Student: How can a binder grip a helical surface where greasy leucine, methionine and phenylalanine side chains lie among lysines, glutamines and a glutamate?

Tutor: It has to cover the nonpolar parts without stranding the polar groups. Here the surface belongs to a bacterial SEL1-like repeat protein, and the binder is a nanobody. All structures and binding effects we discuss are computed, not measured.

Student: The target sequence is: MRTSIVVISCVLLSANAALAQDCKDGLAAYATEDYPKAVTIFQPLAAKGDDCAQYQLGEMYMQGKGVPQDKARALELFKKAAAQGNQKAKLMAGFLERK

The starting nanobody is: QVKLEESGGGLVQAGRSLRLSCAASEHNFGSYHAGWFRQAPGKERESVAVIMSSGGLTSYADSVKGRFTISRDNAKKTLYLQMNSLKPEDTAVYYCAALDQLGSYDVSWGQGTQVTVSS

Computed backbone of the complex, before any changes:
Amino acid sequence: MRTSIVVISCVLLSANAALAQDCKDGLAAYATEDYPKAVTIFQPLAAKGDDCAQYQLGEMYMQGKGVPQDKARALELFKKAAAQGNQKAKLMAGFLERK
Amino acid sequence: QVKLEESGGGLVQAGRSLRLSCAASEHNFGSYHAGWFRQAPGKERESVAVIMSSGGLTSYADSVKGRFTISRDNAKKTLYLQMNSLKPEDTAVYYCAALDQLGSYDVSWGQGTQVTVSS
Repeated sequence: MRTSIVVISCVLLSANAALAQDCKDGLAAYATEDYPKAVTIFQPLAAKGDDCAQYQLGEMYMQGKGVPQDKARALELFKKAAAQGNQKAKLMAGFLERK
Repeated sequence: QVKLEESGGGLVQAGRSLRLSCAASEHNFGSYHAGWFRQAPGKERESVAVIMSSGGLTSYADSVKGRFTISRDNAKKTLYLQMNSLKPEDTAVYYCAALDQLGSYDVSWGQGTQVTVSS
């Protein structure tokens, strides 16, 4: 008889899905120009290493949307996303390093 | 996936001007960051100029500042590079690139157009 530890883990992940936001949720807020909400969603995701959120939060710092403009902070975020293979972030890091 | 097609390259004398165009396939081109890159023989591809999707912020390589101007016409889905006071060291294949900030992770590249500047 298999105890469903794996099933319990899947159920626990499913039960927590309603509380979790992902990069798509932040992009939806961004698309409606709700920049404070987009930042609130992207910040914790970026801190956890989500490369999509790192890229998007980097864009927001670069443009000063929802946060004061900060090109140094944007560059840090783009480099973290680029290190994970995010090619848009690699391009944007190159852009900011050249000025 | 956006398709990009460069035009306007050719042979030109030093001190003259060329204007490159890049036609984009997507009607939402305005949401893209866009840029011109170049690759000379035996060299790595380098950024020449970039223009942001919003606000029209631009960035230029030091070697082209004051001579080259990047611009875009979102209604025509077209990116431009005005290249004035051309020098032999500007000889390269020029590539258009587009980055969809809100879409996929992909960067789209054109096929390139040759610019040759004779002394």

I number each chain sequentially, without an antibody scheme. Each step alters the template, the best design so far. Changed residues are the binder's, and the partners they touch are the target's. What about Thr58→Asp in CDR2, where threonine only grazes Phe95?

Tutor: It comes out behind in the prediction, and the binder cannot be placed reliably. Losing so faint a contact hardly explains that.

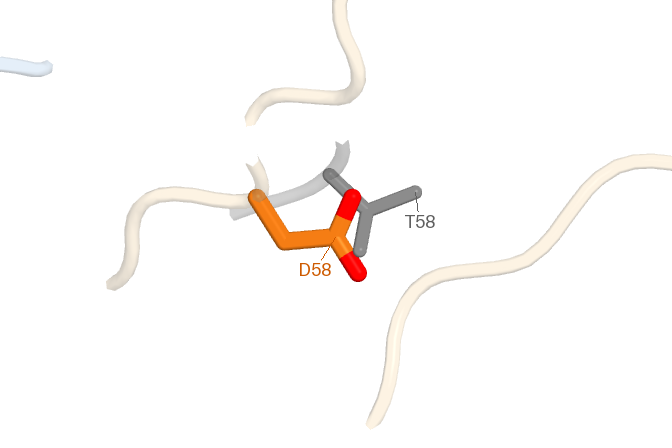
Thr58→Asp, with no target residue near enough to draw; in close-ups, old side chains are gray, new ones orange and target residues blue. In every panel, a dashed line is a polar contact in that particular model; a bond that most other predictions lack is treated as absent in the text.

Student: Take His33→Phe in CDR1 with Ser104→Tyr in CDR3. Histidine hydrogen-bonds to Glu59 and touches Met92, while the serine's backbone bonds to Lys88.

Tutor: Predicted binding is weaker, with an uncertain pose. Phenylalanine cannot supply histidine's hydrogen bond, which may matter, but either change could be responsible.

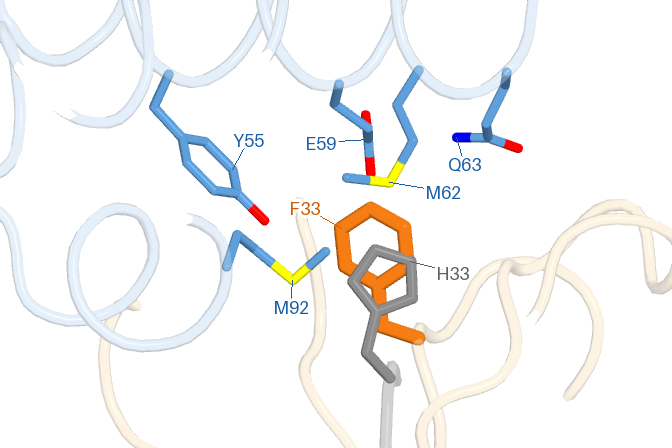
His33→Phe near the target's Tyr55, Glu59 and Met92.

Student: And Met52→Leu in CDR2? Methionine lies against Met62, Met92 and Phe95.

Tutor: This is predicted to stabilize the complex, so it becomes the template. Leucine keeps both methionine contacts, although the binder's Gln101 loses its hold on Tyr30, Tyr55 and Glu59. A less flexible hydrophobic side chain may settle into this patch more cheaply; the contacts alone don't explain the gain.

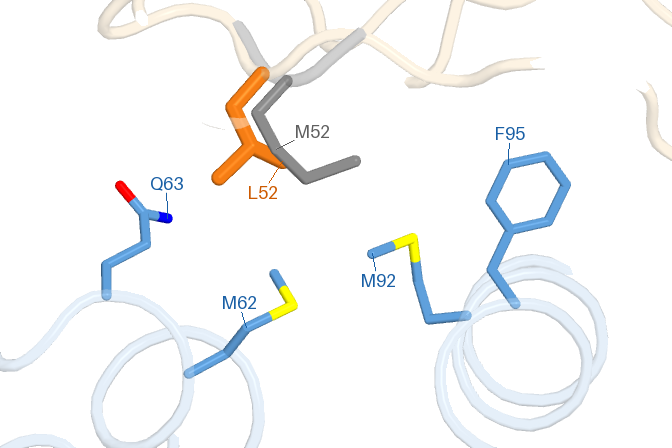
Met52→Leu beside the target's Met62, Met92 and Phe95.

Student: In CDR3, consider Gln101→Pro and Leu102→Phe. The glutamine's backbone bonds to Gln56, and leucine touches Tyr30.

Tutor: The pair comes out ahead in the prediction, and both carry forward. Proline meets Glu59 and makes backbone hydrogen bonds to Gln56 and Lys88. Phenylalanine spreads across Leu27, Tyr30, Gln56 and Glu59. A stiffer loop and broader coverage could each help, but we cannot divide the credit.

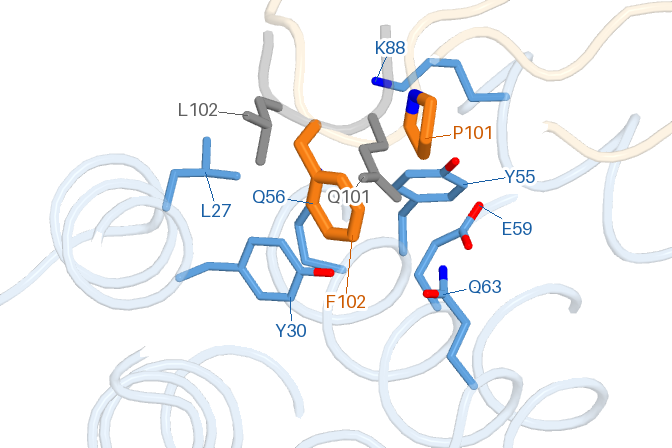
Gln101→Pro and Leu102→Phe amid the target's Leu27, Tyr30, Gln56, Glu59 and Lys88.

Student: What about Gly103→Tyr? That glycine's backbone bonds to Lys88.

Tutor: It is predicted to destabilize the complex. Tyrosine merely brushes Ala31, and the bond to Lys88 shifts to the binder's Ser104. The bulky ring may disturb the loop while gaining little.

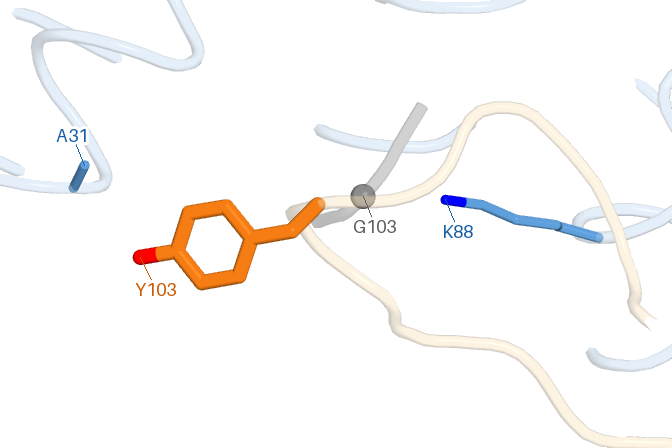
Gly103→Tyr with the target's Ala31 and Lys88.

Student: Suppose we combine Leu52→Arg, Leu57→Gln and Phe102→Met. Leu52 now touches Met62, Met92 and Phe95, Leu57 skims Phe95, and Phe102 covers Leu27, Tyr30, Gln56 and Glu59.

Tutor: Predicted binding is far weaker, and no trustworthy pose emerges. I suspect arginine, since burying a charge among nonpolar groups is costly, though it isn't tested alone.

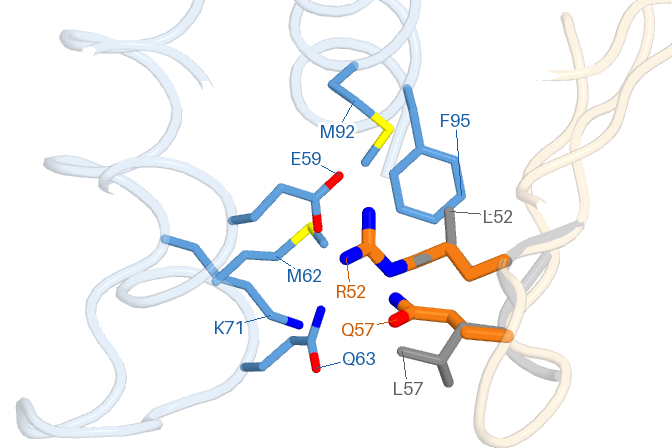
Leu52→Arg and Leu57→Gln, laid onto the earlier design's pose, near the target's Met62, Lys71, Met92 and Phe95.

Student: How does Pro101→Val fare? Proline touches Glu59, with backbone bonds to Gln56 and Lys88.

Tutor: Valine falls behind in the prediction. It retains Glu59 and Gln56 but loses the Lys88 bond. Proline's ring probably holds the backbone in a shape suited to that lysine.

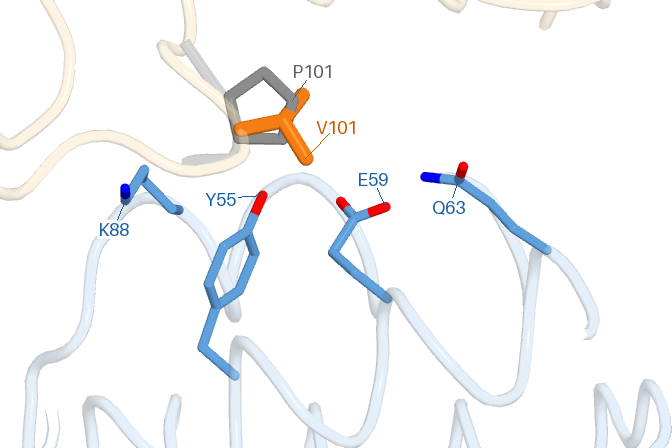
Pro101→Val near the target's Tyr55, Glu59 and Lys88.

Student: And Leu99→Phe in CDR3, where leucine rests against Lys88 and Leu91?

Tutor: Predicted binding is stronger, making this the template. The ring keeps both partners and reaches Met92, probably filling the nonpolar space better. New backbone bonds also join the binder's Pro101 to Tyr55 and its Tyr105 to Lys88.

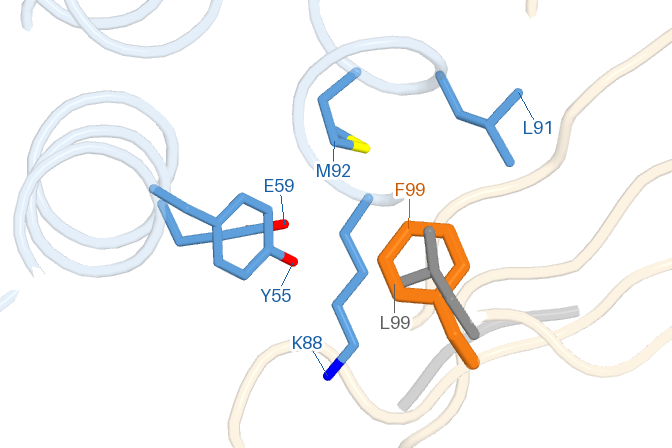
Leu99→Phe with the target's Lys88, Leu91 and Met92.

Student: Consider Thr58→Val together with Gly103→Tyr. Threonine grazes Phe95, and glycine's backbone bonds to Lys88.

Tutor: The prediction is about level, so the template stays. Valine just brushes Phe95 and the target's Lys99. Tyrosine again skims Ala31 and gives up the Lys88 bond. Either valine or the newer template may offset its earlier cost.

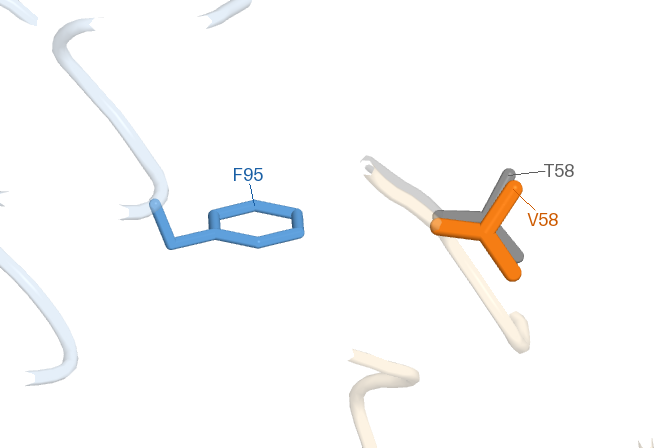
Thr58→Val beside the target's Phe95.

Student: What of Gly103→Ser, at that same backbone link to Lys88?

Tutor: Predicted binding is essentially unchanged, and glycine stays. Serine preserves the bond, suggesting that a small side chain fits but adds little.

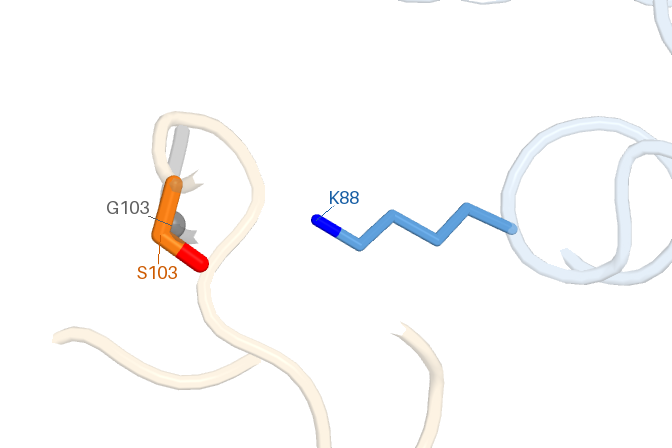
Gly103→Ser beside the target's Lys88.

Student: And Tyr105→Glu in CDR3? This tyrosine also holds Lys88 through its backbone.

Tutor: It comes out neither ahead nor behind in the prediction, and we keep tyrosine. The bond survives, presumably because it doesn't involve the side chain.

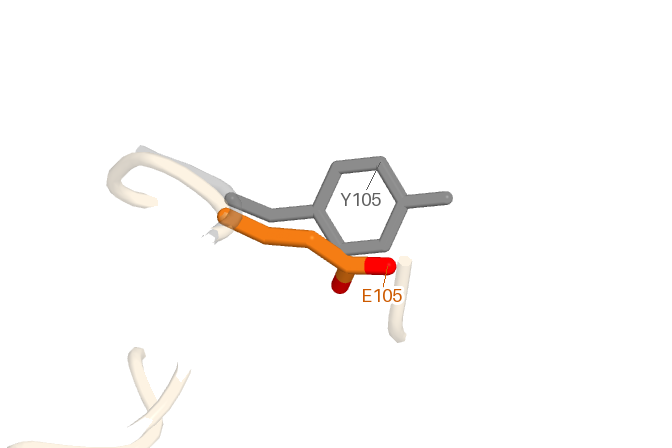
Tyr105→Glu, with no target residue close enough to show.

Student: How about Gly103→Asp, where glycine offers Lys88 only its backbone?

Tutor: The complex is predicted to be about as stable, so the template stands. Aspartate keeps the bond and adds a salt bridge to Lys88. The attraction may only repay the cost of pulling water off the charges.

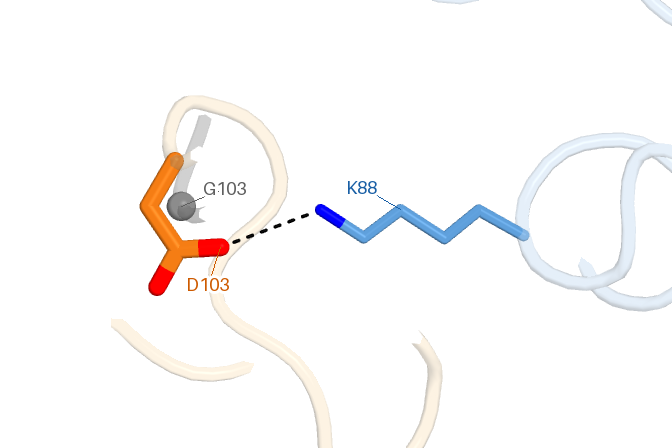
Gly103→Asp with the target's Lys88.

Student: Take Val50→His, Thr58→Trp and Phe102→Tyr. Val50 in CDR2 touches Phe95, which Thr58 grazes. Phe102 lies among Leu27, Tyr30, Gln56, Glu59, Met60 and Gln63.

Tutor: Together they are predicted to destabilize the complex greatly. Histidine still meets Phe95, while tryptophan finds no lasting partner. Tyrosine hydrogen-bonds to Tyr30 but loses Glu59, Met60 and Gln63. Polar groups at hydrophobic patches could be costly, though no single change can be blamed.

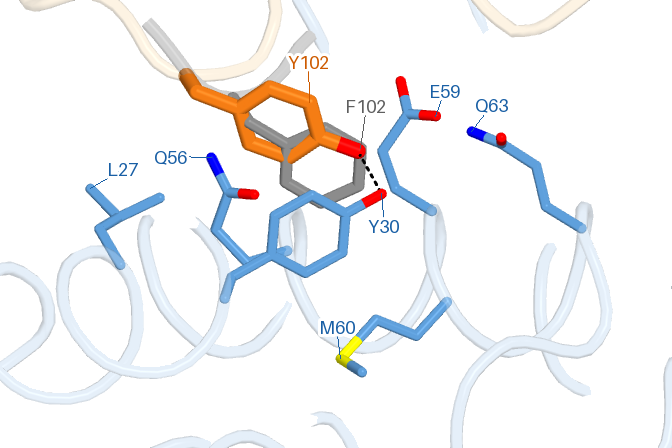
Phe102→Tyr among the target's Leu27, Tyr30, Gln56, Glu59, Met60 and Gln63.

Student: What about Leu57→Asp in CDR2? Leucine hardly reaches Phe95.

Tutor: Aspartate comes out ahead in the prediction and joins the template. It sits against Phe95 and forms a salt bridge with the target's Lys99, which the binder's Ser59 now touches too. An underused hydrophobic side chain gives way to a complementary charge, which likely explains the gain.

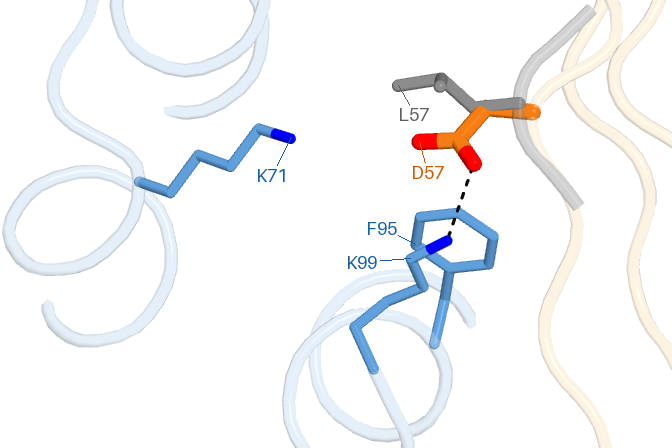
Leu57→Asp near the target's Lys71, Phe95 and Lys99.

Student: And Ser31→Arg in CDR1, where serine has no persistent partner?

Tutor: Predicted binding scarcely moves, so serine remains. Arginine finds no partner either, and probably stays in solvent.

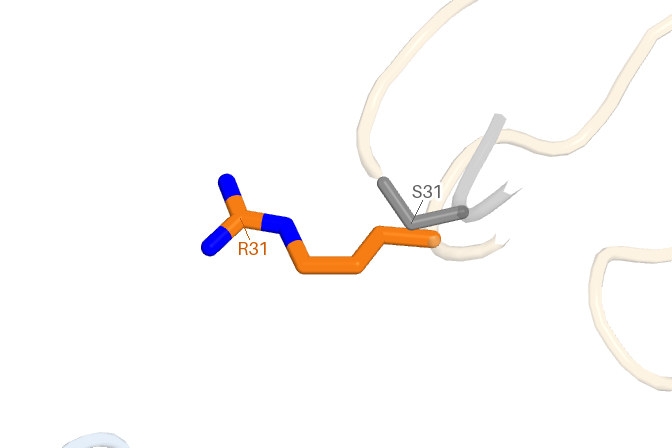
Ser31→Arg, with no target residue within drawing range.

Student: Consider Val50→Thr with Phe102→Val. Val50 touches Phe95, and Phe102 spans Leu27, Tyr30, Gln56 and Glu59.

Tutor: They finish about even with the template in the prediction and are not kept. Threonine, shaped like valine, retains Phe95. The new Val102 touches only Tyr30. The contacts don't explain why that loss is tolerated, but it suggests a ring isn't essential here.

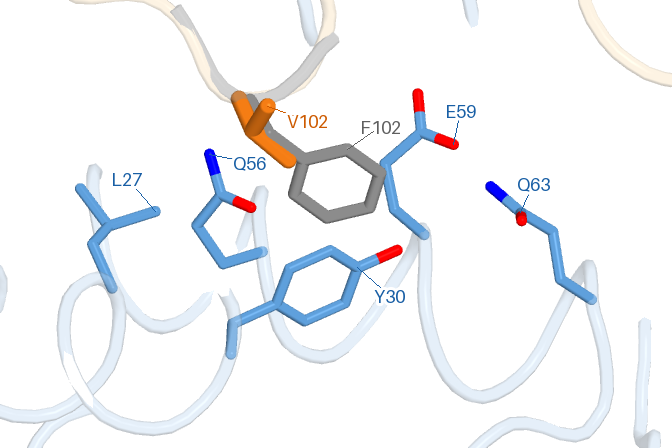
Phe102→Val near the target's Leu27, Tyr30, Gln56 and Glu59.

Student: What of Ser54→Asn, Phe102→Trp and Val107→Ile? Ser54 in CDR2 has no stable contact, Phe102 has the same partners, and Val107 in CDR3 meets Gln87, Lys88 and Leu91.

Tutor: Predicted binding strengthens, and all three enter the template. Tryptophan keeps phenylalanine's partners, reaches Met60 and hydrogen-bonds to Tyr30. Isoleucine keeps valine's contacts, and asparagine makes no steady ones. Fuller packing at 102 or 107 is plausible, but neither is isolated.

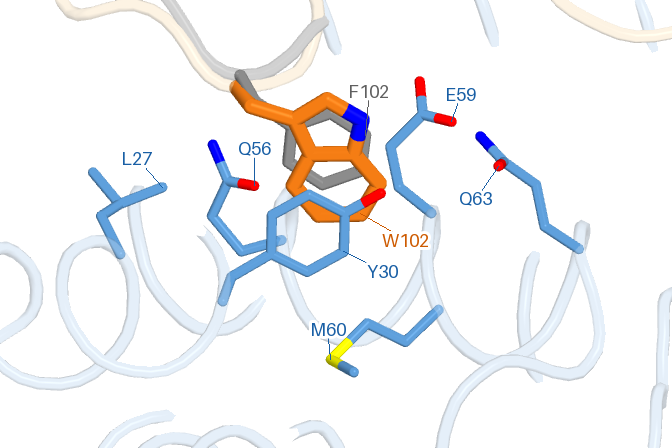
Phe102→Trp among the target's Leu27, Tyr30, Gln56, Glu59 and Met60.

Student: And Asp100→Gln with Trp102→Met? Aspartate's backbone bonds to Lys88. Tryptophan bonds to Tyr30 and touches Leu27, Gln56, Glu59 and Met60.

Tutor: Predicted stability is much the same, and the template holds. Glutamine only brushes Tyr55 and Lys88. Methionine loses the hydrogen bond but covers the same residues plus Phe42, so a flexible hydrophobic chain may serve as well as the ring.

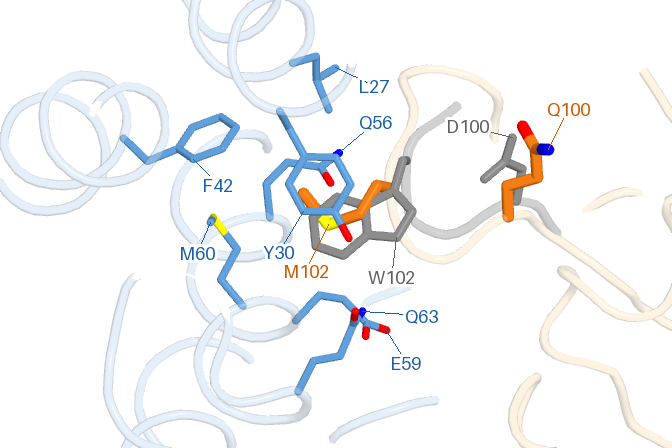
Trp102→Met and Asp100→Gln near the target's Leu27, Tyr30, Phe42, Gln56, Glu59 and Met60.

Student: Which design is best overall?

Tutor: The template carrying Met52→Leu, Ser54→Asn, Leu57→Asp, Leu99→Phe, Gln101→Pro, Leu102→Trp and Val107→Ile. Its predicted binding is far stronger than the starting design's, and its interface is modelled with confidence.

Its sequence is: QVKLEESGGGLVQAGRSLRLSCAASEHNFGSYHAGWFRQAPGKERESVAVILSNGGDTSYADSVKGRFTISRDNAKKTLYLQMNSLKPEDTAVYYCAAFDPWGSYDISWGQGTQVTVSS

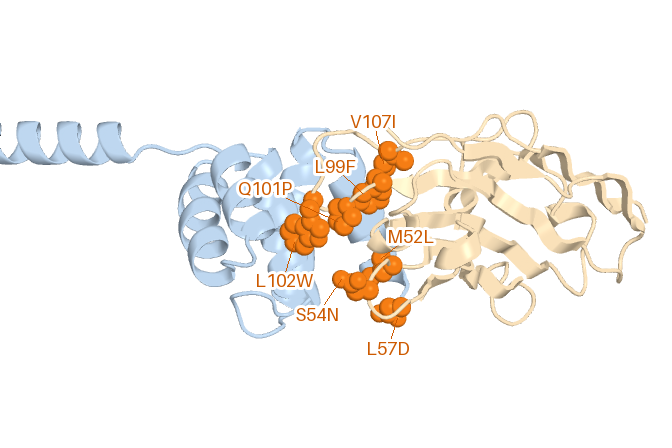
The whole final complex, with the target pale blue, the binder pale orange and side chains that differ from the start as orange spheres.

Student: So what does this target want from a binder?

Tutor: The predictions favor hydrophobic cover over the target's Met62, Leu91, Met92 and Phe95. Leucine at binder position 52 and phenylalanine at 99 each improve it, supported by Phe37, Val50 and Ile107. Binder position 102 suits a nonpolar side chain against the target's Tyr30. Tryptophan is in the best design, though methionine and valine are tolerated alongside other changes.

For polar contacts, the predictions favor proline at binder position 101, in a CDR3 whose backbone bonds to the target's Tyr55, Gln56 and Lys88. The binder's His33 pairs with the target's Glu59. Aspartate at binder position 57 finally bridges to both Lys71 and Lys99 of the target, whereas acids at 103 or 105 bring no predicted gain.

They argue against valine at binder position 101, aspartate at 58 and tyrosine at 103, where smaller residues keep the backbone bond. More tentatively, since these appear only in combinations, avoid replacing the binder's His33 with phenylalanine, or putting histidine at 50 or arginine at 52 against the target's hydrophobic patch.